The target is translation initiation factor IF-2 from Aurantimonadaceae.

Target sequence: MAKGIDSAIDSVSERVEGICEFLHELDSGKPVDEQALKTAVHDCANVSQSMKSLKRVAERLESQRKPSK

Starting antibody Fv, numbered sequentially along each chain: VH: QVQLQQSGPELVRPGVSVKISCKGSGYTYDELVMHWVKQSHAKSLEWIGVFWSQNGQANYNQKFKGRATMTVDKSSSTAYMELARLTSEDSAIYYCARRDPKSPSFSRMEYWGQGTSVTVSS VL: DIVLTQSPASLAVSLGQRATISCRASESLKKGIVNFLNWFQQKPGQPPKLLISAAKRLKSGVPARFIGSGSGTDFSLNIHPVEEDDTAMYFCQQHIKYPFTFGGGTKLEIK

Predicted structure:
Amino acid sequence: MAKGIDSAIDSVSERVEGICEFLHELDSGKPVDEQALKTAVHDCANVSQSMKSLKRVAERLESQRKPSK
Amino acid sequence: QVQLQQSGPELVRPGVSVKISCKGSGYTYDELVMHWVKQSHAKSLEWIGVFWSQNGQANYNQKFKGRATMTVDKSSSTAYMELARLTSEDSAIYYCARRDPKSPSFSRMEYWGQGTSVTVSS
Amino acid sequence: DIVLTQSPASLAVSLGQRATISCRASESLKKGIVNFLNWFQQKPGQPPKLLISAAKRLKSGVPARFIGSGSGTDFSLNIHPVEEDDTAMYFCQQHIKYPFTFGGGTKLEIK
């Protein structure tokens, strides 16, 4: 379970890094590549969905933890 | 799967031009963004530039501006780089390289051609 | 132009030991959360192969013994344990601004 969460977090990070690179390319005055834009939009949706899934997993894990430390 | 196949070796005299081809497969023909890289005998790598087939724009390294010309034939999915007024310092291996078509980033050189050896004999 | 200085120019490492390759940039390669630095491996007779993007992100199919680290202007590639197949040239490369530039390369040999 924890290994799957780490892998999911790594996957989200990789997608965010790709989106940031694309935004940097646009900010430096590059023409908009329509296919790259569609890919970036798709990756944003994937990140959003992955974050919702990670939140549900984290809520389950938190509800299973002992309350004290 | 992306594959890039370059044209064969060139042996030329100083002062002429060479035109290297790079034929791609495994991606859509509508969006070719192609980088070109020179590797000299000392193994050093130099970025020549990038060409955007969608709008015909290019960015050249200043070292090659005016001598290098990058183009694309979309119908054959083939990129070209022509280098003019060759000298012995242009003897090198020339590569084409491109991004992963599933990535929004153009500037990662994920896939490379096999290289084209150019020898300028004096 | 951003100058990337690699060190050492060559090194020989015994099987199973650690190889460390340094790359220093003349300007920061970081914008936002991304370091715009790649590591390439080039075996004799082959084109360069992308090993690591964004300073630390292993490409699919690259063994976990390759570890990229660093941020801003100072970066390193660690290989541990070194294997016979690691004999190659290694280049760092920046893509934060034009022209894109490469380090001078590091030749790794297995003694």
């Amino acid at each position: 379970m924890a290994k799957g969460i780490d892998s999911a977090i790594d996957s989200v990070s990789e997608r965010v890094e790709g989106i940031c690179e694309f935004l940097h390319e646009l900010d430096s005055g590059k023409p908009v590549d329509e296919q790259a834009l569609k890919t970036a939009v798709h990756d944003c949706a994937n990140v959003s969905q992955s974050m919702k899934s990670l939140k549900r997993v984290a809520e389950r894990l938190e509800s299973q933890r002992k309350p004290s430390k | 799967q992306v594959q890039l196949q370059q044209s064969g070796p060139e042996l030329v005299r100083p002062g002429v031009s060479v035109k290297i081809s790079c034929k791609g497969s495994g991606y859509t023909y509508d969006e070719l963004v192609m980088h070109w890289v020179k590797q000299s005998h000392a193994k050093s790598l130099e970025w020549i530039g990038v060409f955007w087939s969608q709008n015909g724009q290019a960015n050249y390294n200043q070292k090659f501006k005016g001598r290098a010309t990058m183009t694309v034939d979309k119908s054959s999915s083939t990129a070209y780089m022509e280098l003019a007024r060759l000298t012995s310092e242009d003897s090198a291996i020339y590569y084409c390289a491109r991004r992963d078509p599933k990535s929004p980033s153009f500037s990662r050189m994920e896939y490379w051609g096999q290289g084209t050896s150019v020898t300028v004999s004096s | 132009d951003i100058v990337l200085t690699q060190s050492p120019a060559s090194l020989a490492v015994s099987l199973g030991q650690r190889a460390t390759i340094s790359c220093r940039a003349s300007e920061s390669l970081k914008k936002g959360i991304v370091n715009f630095l790649n590591w390439f491996q080039q075996k004799p007779g082959q084109p360069p192969k992308l090993l690591i993007s964004a300073a630390k992100r292993l490409k699919s199919g690259v063994p976990a013994r390759f570890i990229g680290s660093g941020s801003g202007t100072d970066f390193s590639l660690n290989i541990h344990p070194v294997e016979e197949d690691d004999t190659a040239m290694y280049f760092c490369q920046q893509h934060i601004k034009y022209p894109f530039t490469f380090g001078g390369g590091t030749k790794l040999e297995i003694k």

All structures, and the effect of every replacement, come from computer predictions rather than measurements.

## Mutant 1

The starting design is the first reference, which gives way only to a mutant that outperforms it. Its light-chain I33 touches target C20, while light-chain R57 lies against target S13 and E14 and salt-bridges E17. What follows from I to D at position 33 with R to T at position 57?

Prediction: The mutant performs about like the reference in silico. D33 makes no lasting contact, while T57 touches target E14 and hydrogen-bonds to E17, perhaps offsetting the lost bridge.

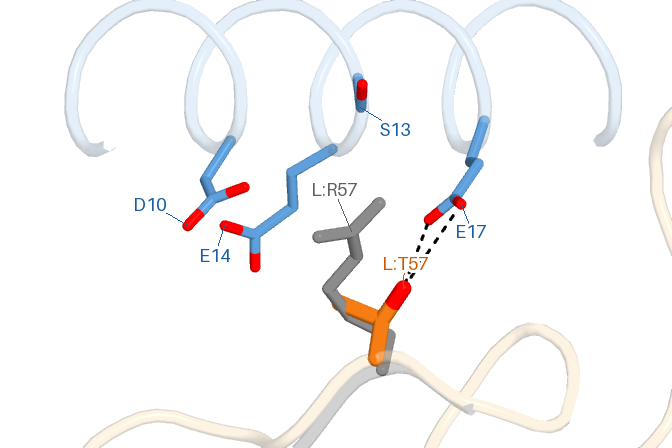
Light-chain R to T at position 57, old side chain gray and new orange, with target D10, S13, E14 and E17 in blue. Here and below, any dashes link polar atoms that lie close in one sampled model; a bond that most other predictions lack is treated as absent in the text.

## Mutant 2

Heavy-chain S105 hydrogen-bonds to target E21 and E25. What does S to N at position 105 do?

Prediction: A weaker binder is expected. The complex cannot be modelled reliably, but asparagine may be too long to fit where serine reaches both carboxylates.

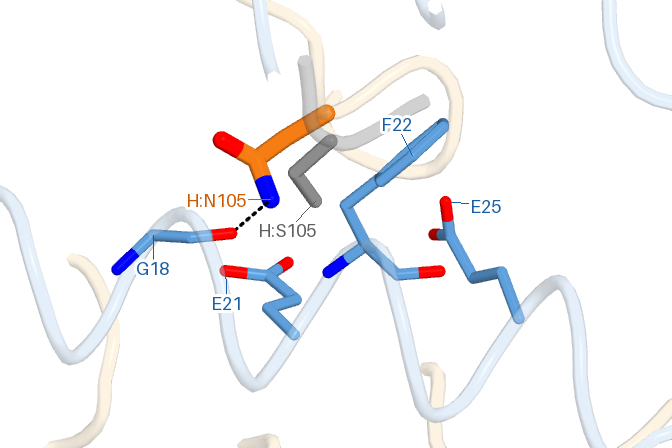
Heavy-chain S to N at position 105, with target G18, E21, F22 and E25.

## Mutant 3

Light-chain Y98 rests against target K30. How does Y to F at position 98 fare?

Prediction: It outperforms in silico and becomes the reference. F98 still meets target K30, so that contact appears not to need the hydroxyl. Other contacts shift without clearly explaining the gain.

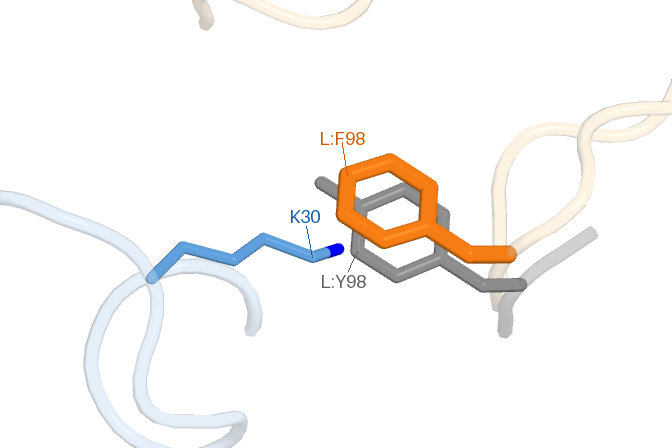
Light-chain Y to F at position 98, with target K30.

## Mutant 4

Heavy-chain W52 lies on target P31, and heavy-chain R108 salt-bridges target E21. What happens with W to F at position 52 and R to G at position 108?

Prediction: The pair underperforms in silico. F52 only grazes target K30, and G108 has no stable partner. Either the smaller ring or the missing charge could be responsible.

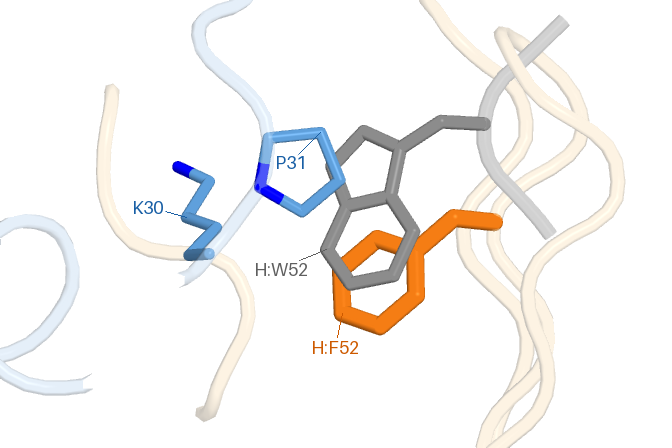
Heavy-chain W to F at position 52, with target K30 and P31.

## Mutant 5

Heavy-chain Q54 hydrogen-bonds to the target's E34 backbone, while heavy-chain R99 salt-bridges target D33 and touches A36. What about Q to R at position 54 with R to Y at position 99?

Prediction: This mutant is expected to be a weaker binder. R54 bonds to the target's V32 backbone and touches D33, but Y99 holds no contact. The lost bridge may matter, though neither replacement is tested alone.

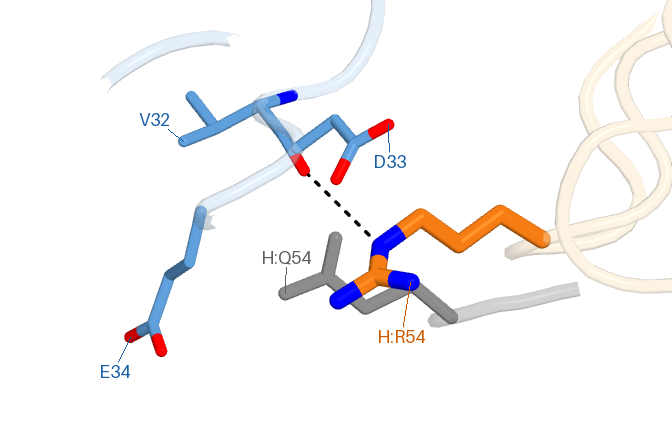
Heavy-chain Q to R at position 54, with target V32, D33 and E34.

## Mutant 6

Heavy-chain R99 pairs with target D33, and light-chain F36 sits against target E21 and H24. How do R to G at position 99 and F to M at position 36 fare together?

Prediction: They underperform in silico. M36 keeps the ring's partners while G99 disengages, again suggesting, without proving, a role for the arginine.

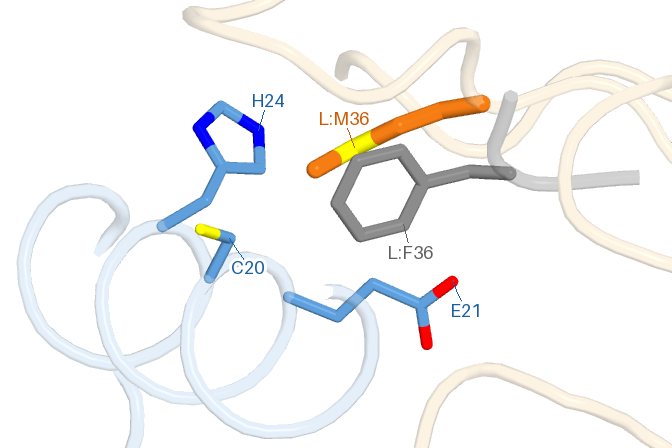
Light-chain F to M at position 36, with target C20, E21 and H24.

## Mutant 7

Heavy-chain S105 bonds to target E21 and E25. What is the effect of S to D at position 105?

Prediction: A much weaker binder is expected, and no dependable binding arrangement emerges. The two target glutamates probably repel the added negative charge.

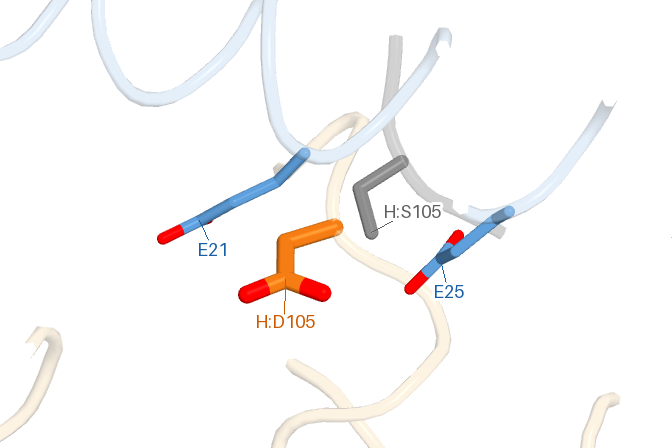
Heavy-chain S to D at position 105, with target E21 and E25.

## Mutant 8

Heavy-chain Y29 has no consistent target contact, whereas heavy-chain R108 salt-bridges target E21. What comes of Y to F at position 29 with R to T at position 108?

Prediction: The mutant underperforms badly in silico and cannot be placed on the target with confidence. Losing the bridge is a plausible cause, although F29 could also disturb its own loop.

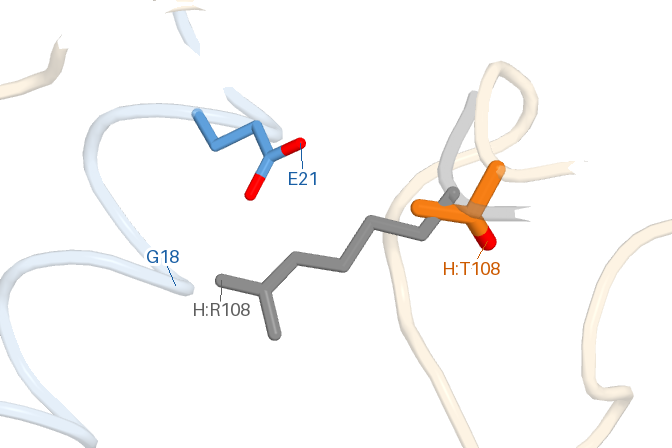
Heavy-chain R to T at position 108, with target G18 and E21.

## Mutant 9

Heavy-chain N55 brushes target P31, and heavy-chain S105 bonds to target E21 and E25. What do N to F at position 55 and S to Y at position 105 do?

Prediction: Binding is expected to be weaker. The antibody shifts, with F55 against target P31, V32 and D33. Y105 meets target G18, F22 and A40 and hydrogen-bonds to D43. These additions apparently cannot replace the original hydrogen bonds.

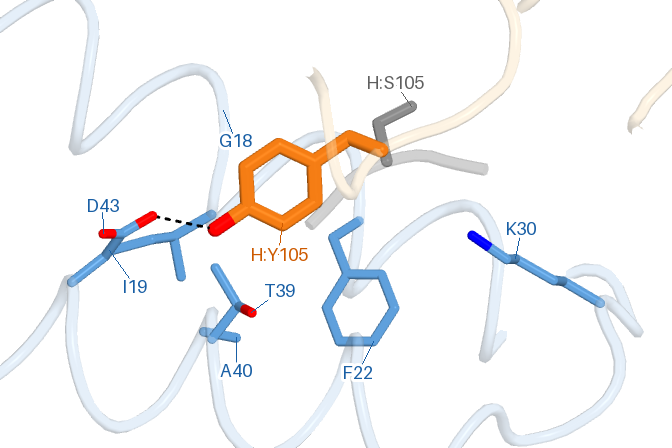
Heavy-chain S to Y at position 105, with target residues including G18, F22, A40 and D43.

## Mutant 10

Heavy-chain F106 leans on target E25 and K30, and its backbone hydrogen-bonds to E25. How does F to T at position 106 compare?

Prediction: Expected to be a stronger binder, this mutant becomes the reference. T106 keeps the backbone bond and adds a side-chain bond to target E25. A hydroxyl likely suits that carboxylate better than a nonpolar ring does.

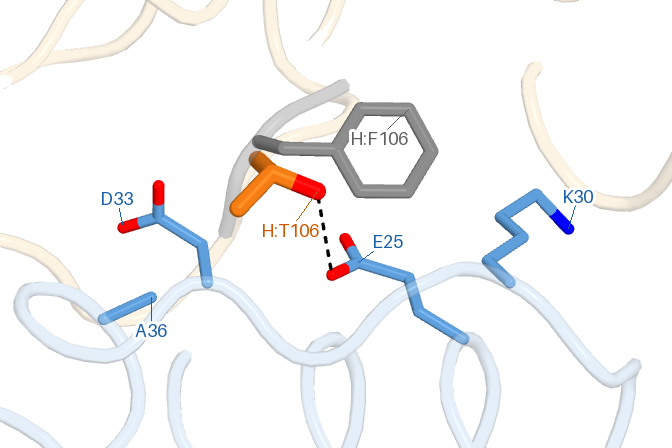
Heavy-chain F to T at position 106, with target E25, K30, D33 and A36.

## Mutant 11

Heavy-chain E31 touches target Q35 and sits near the similarly charged target D33. What follows from E to R at position 31?

Prediction: Performance in silico is about level, so the reference stays. R31 salt-bridges target E34, and the contacts do not explain why the better charge match brings no gain.

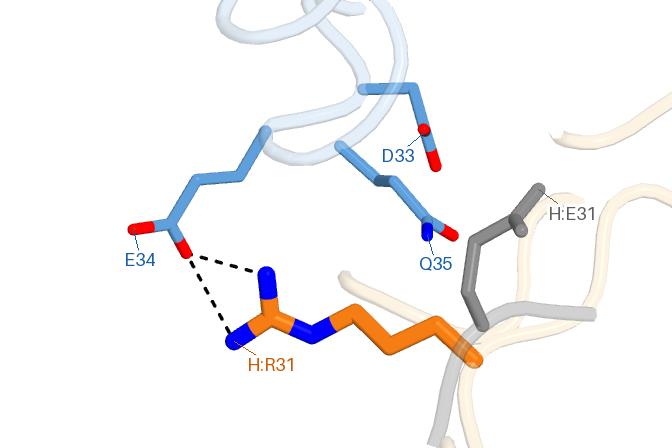
Heavy-chain E to R at position 31, with target D33, E34 and Q35.

## Mutant 12

Light-chain R57 touches target S13 and E14 and salt-bridges E17. What does R to K at position 57 change?

Prediction: It underperforms in silico. K57 touches target D10, E14 and E17, but its salt bridge moves to D10, whose backbone it also bonds. Positive charge alone seems insufficient here.

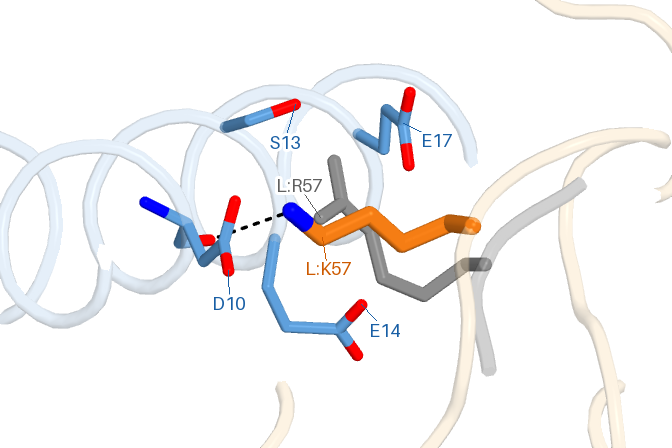
Light-chain R to K at position 57, with target D10, S13, E14 and E17.

## Mutant 13

Heavy-chain W52 covers target K30 and P31, while heavy-chain P104 nestles among target G18, I19, F22, T39 and A40. What results from W to S at position 52 with P to T at position 104?

Prediction: A weaker binder is expected. S52 merely skims target P31 and V32. T104 bonds to the target's G18 backbone and keeps T39 and A40, but loses I19 and F22. Reduced nonpolar packing at either site could account for this.

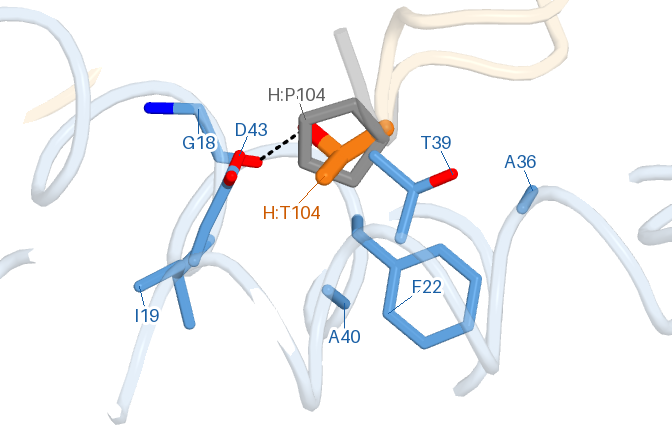
Heavy-chain P to T at position 104, with target residues including G18, F22, T39 and A40.

## Mutant 14

Light-chain R57 contacts target S13, E14 and E17, and light-chain F98 rests on target K30. How do R to W at position 57 and F to E at position 98 fare?

Prediction: Together they outperform in silico, and both enter the reference. W57 spreads across target D10, S13, E14 and E17, hydrogen-bonding to E17. E98 keeps touching target K30 and adds a salt bridge. Broader packing, charge pairing or both may help.

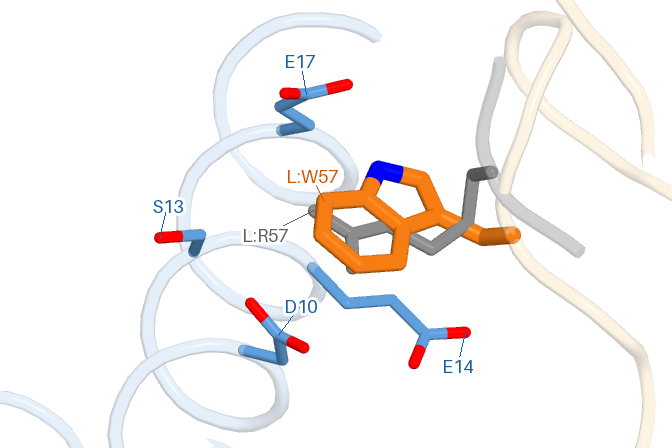
Light-chain R to W at position 57, with target D10, S13, E14 and E17.

## Mutant 15

Heavy-chain V33 touches target D33. What does V to I at position 33 do?

Prediction: Expected binding is about the same, and the reference stands. I33 meets the same aspartate, so its extra carbon seems to add little.

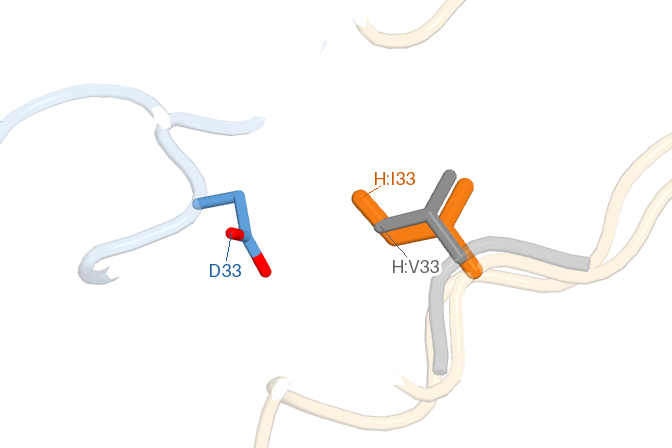
Heavy-chain V to I at position 33, with target D33.

## Mutant 16

Light-chain K56 salt-bridges target E17. How does K to R at position 56 compare?

Prediction: It roughly matches the reference in silico and is not kept. R56 forms the same bridge, suggesting that either positive side chain serves.

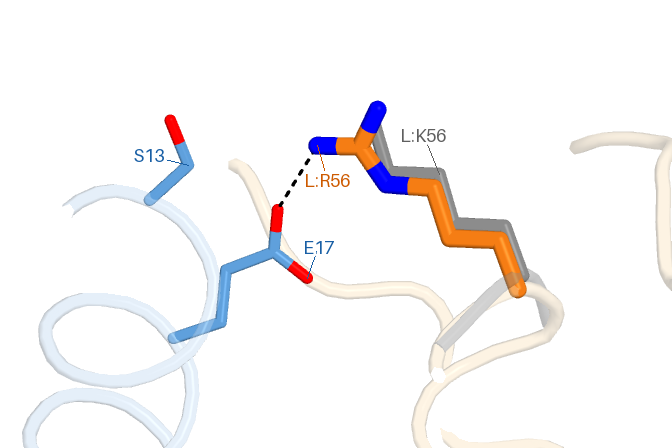
Light-chain K to R at position 56, with target S13 and E17.

## Mutant 17

Heavy-chain S107 hydrogen-bonds to target E25 through both backbone and side chain. What happens with S to K at position 107?

Prediction: The mutant is expected to be a far weaker binder. K107 touches target E25 without either bond and approaches target K30. Lost hydrogen bonds and charge repulsion probably combine.

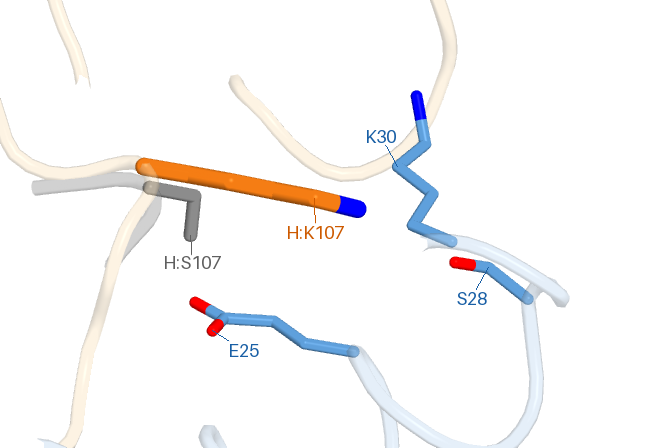
Heavy-chain S to K at position 107, with target E25, S28 and K30.

## What the predictions favor

Mutant 14 is the best overall, carrying heavy-chain T106 with light-chain W57 and E98. It far outperforms the starting design in silico, and its interface is modelled with moderate confidence.

Final sequence: VH: QVQLQQSGPELVRPGVSVKISCKGSGYTYDELVMHWVKQSHAKSLEWIGVFWSQNGQANYNQKFKGRATMTVDKSSSTAYMELARLTSEDSAIYYCARRDPKSPSTSRMEYWGQGTSVTVSS VL: DIVLTQSPASLAVSLGQRATISCRASESLKKGIVNFLNWFQQKPGQPPKLLISAAKWLKSGVPARFIGSGSGTDFSLNIHPVEEDDTAMYFCQQHIKEPFTFGGGTKLEIK

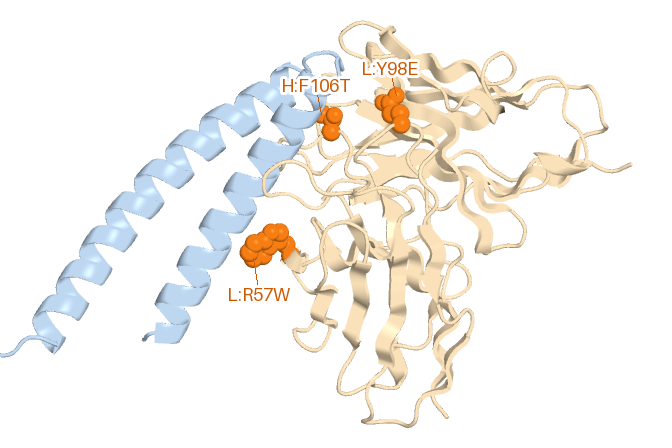
The final complex, with the target pale blue, the antibody pale orange and side chains that differ from the start as orange spheres.

The predictions favor small hydroxyl side chains at heavy-chain positions 105 to 107, all bonding to target E25, with S105 also reaching E21. Paired replacements suggest, less firmly, keeping heavy-chain R108 against target E21 and heavy-chain R99 near target D33 and A36. They likewise support heavy-chain W52 on target P31 and heavy-chain P104 in the patch around target F22.

On the light chain, the favored combination is a broad aromatic at position 57, along the target's D10 to E17 helix, and an acid at position 98, facing target K30. The predictions argue against lysine at light-chain 57 or heavy-chain 107, and against larger or acidic side chains at heavy-chain 105. Although this target surface is acidic, it appears to reward well-placed hydrogen bonds more than added positive charge.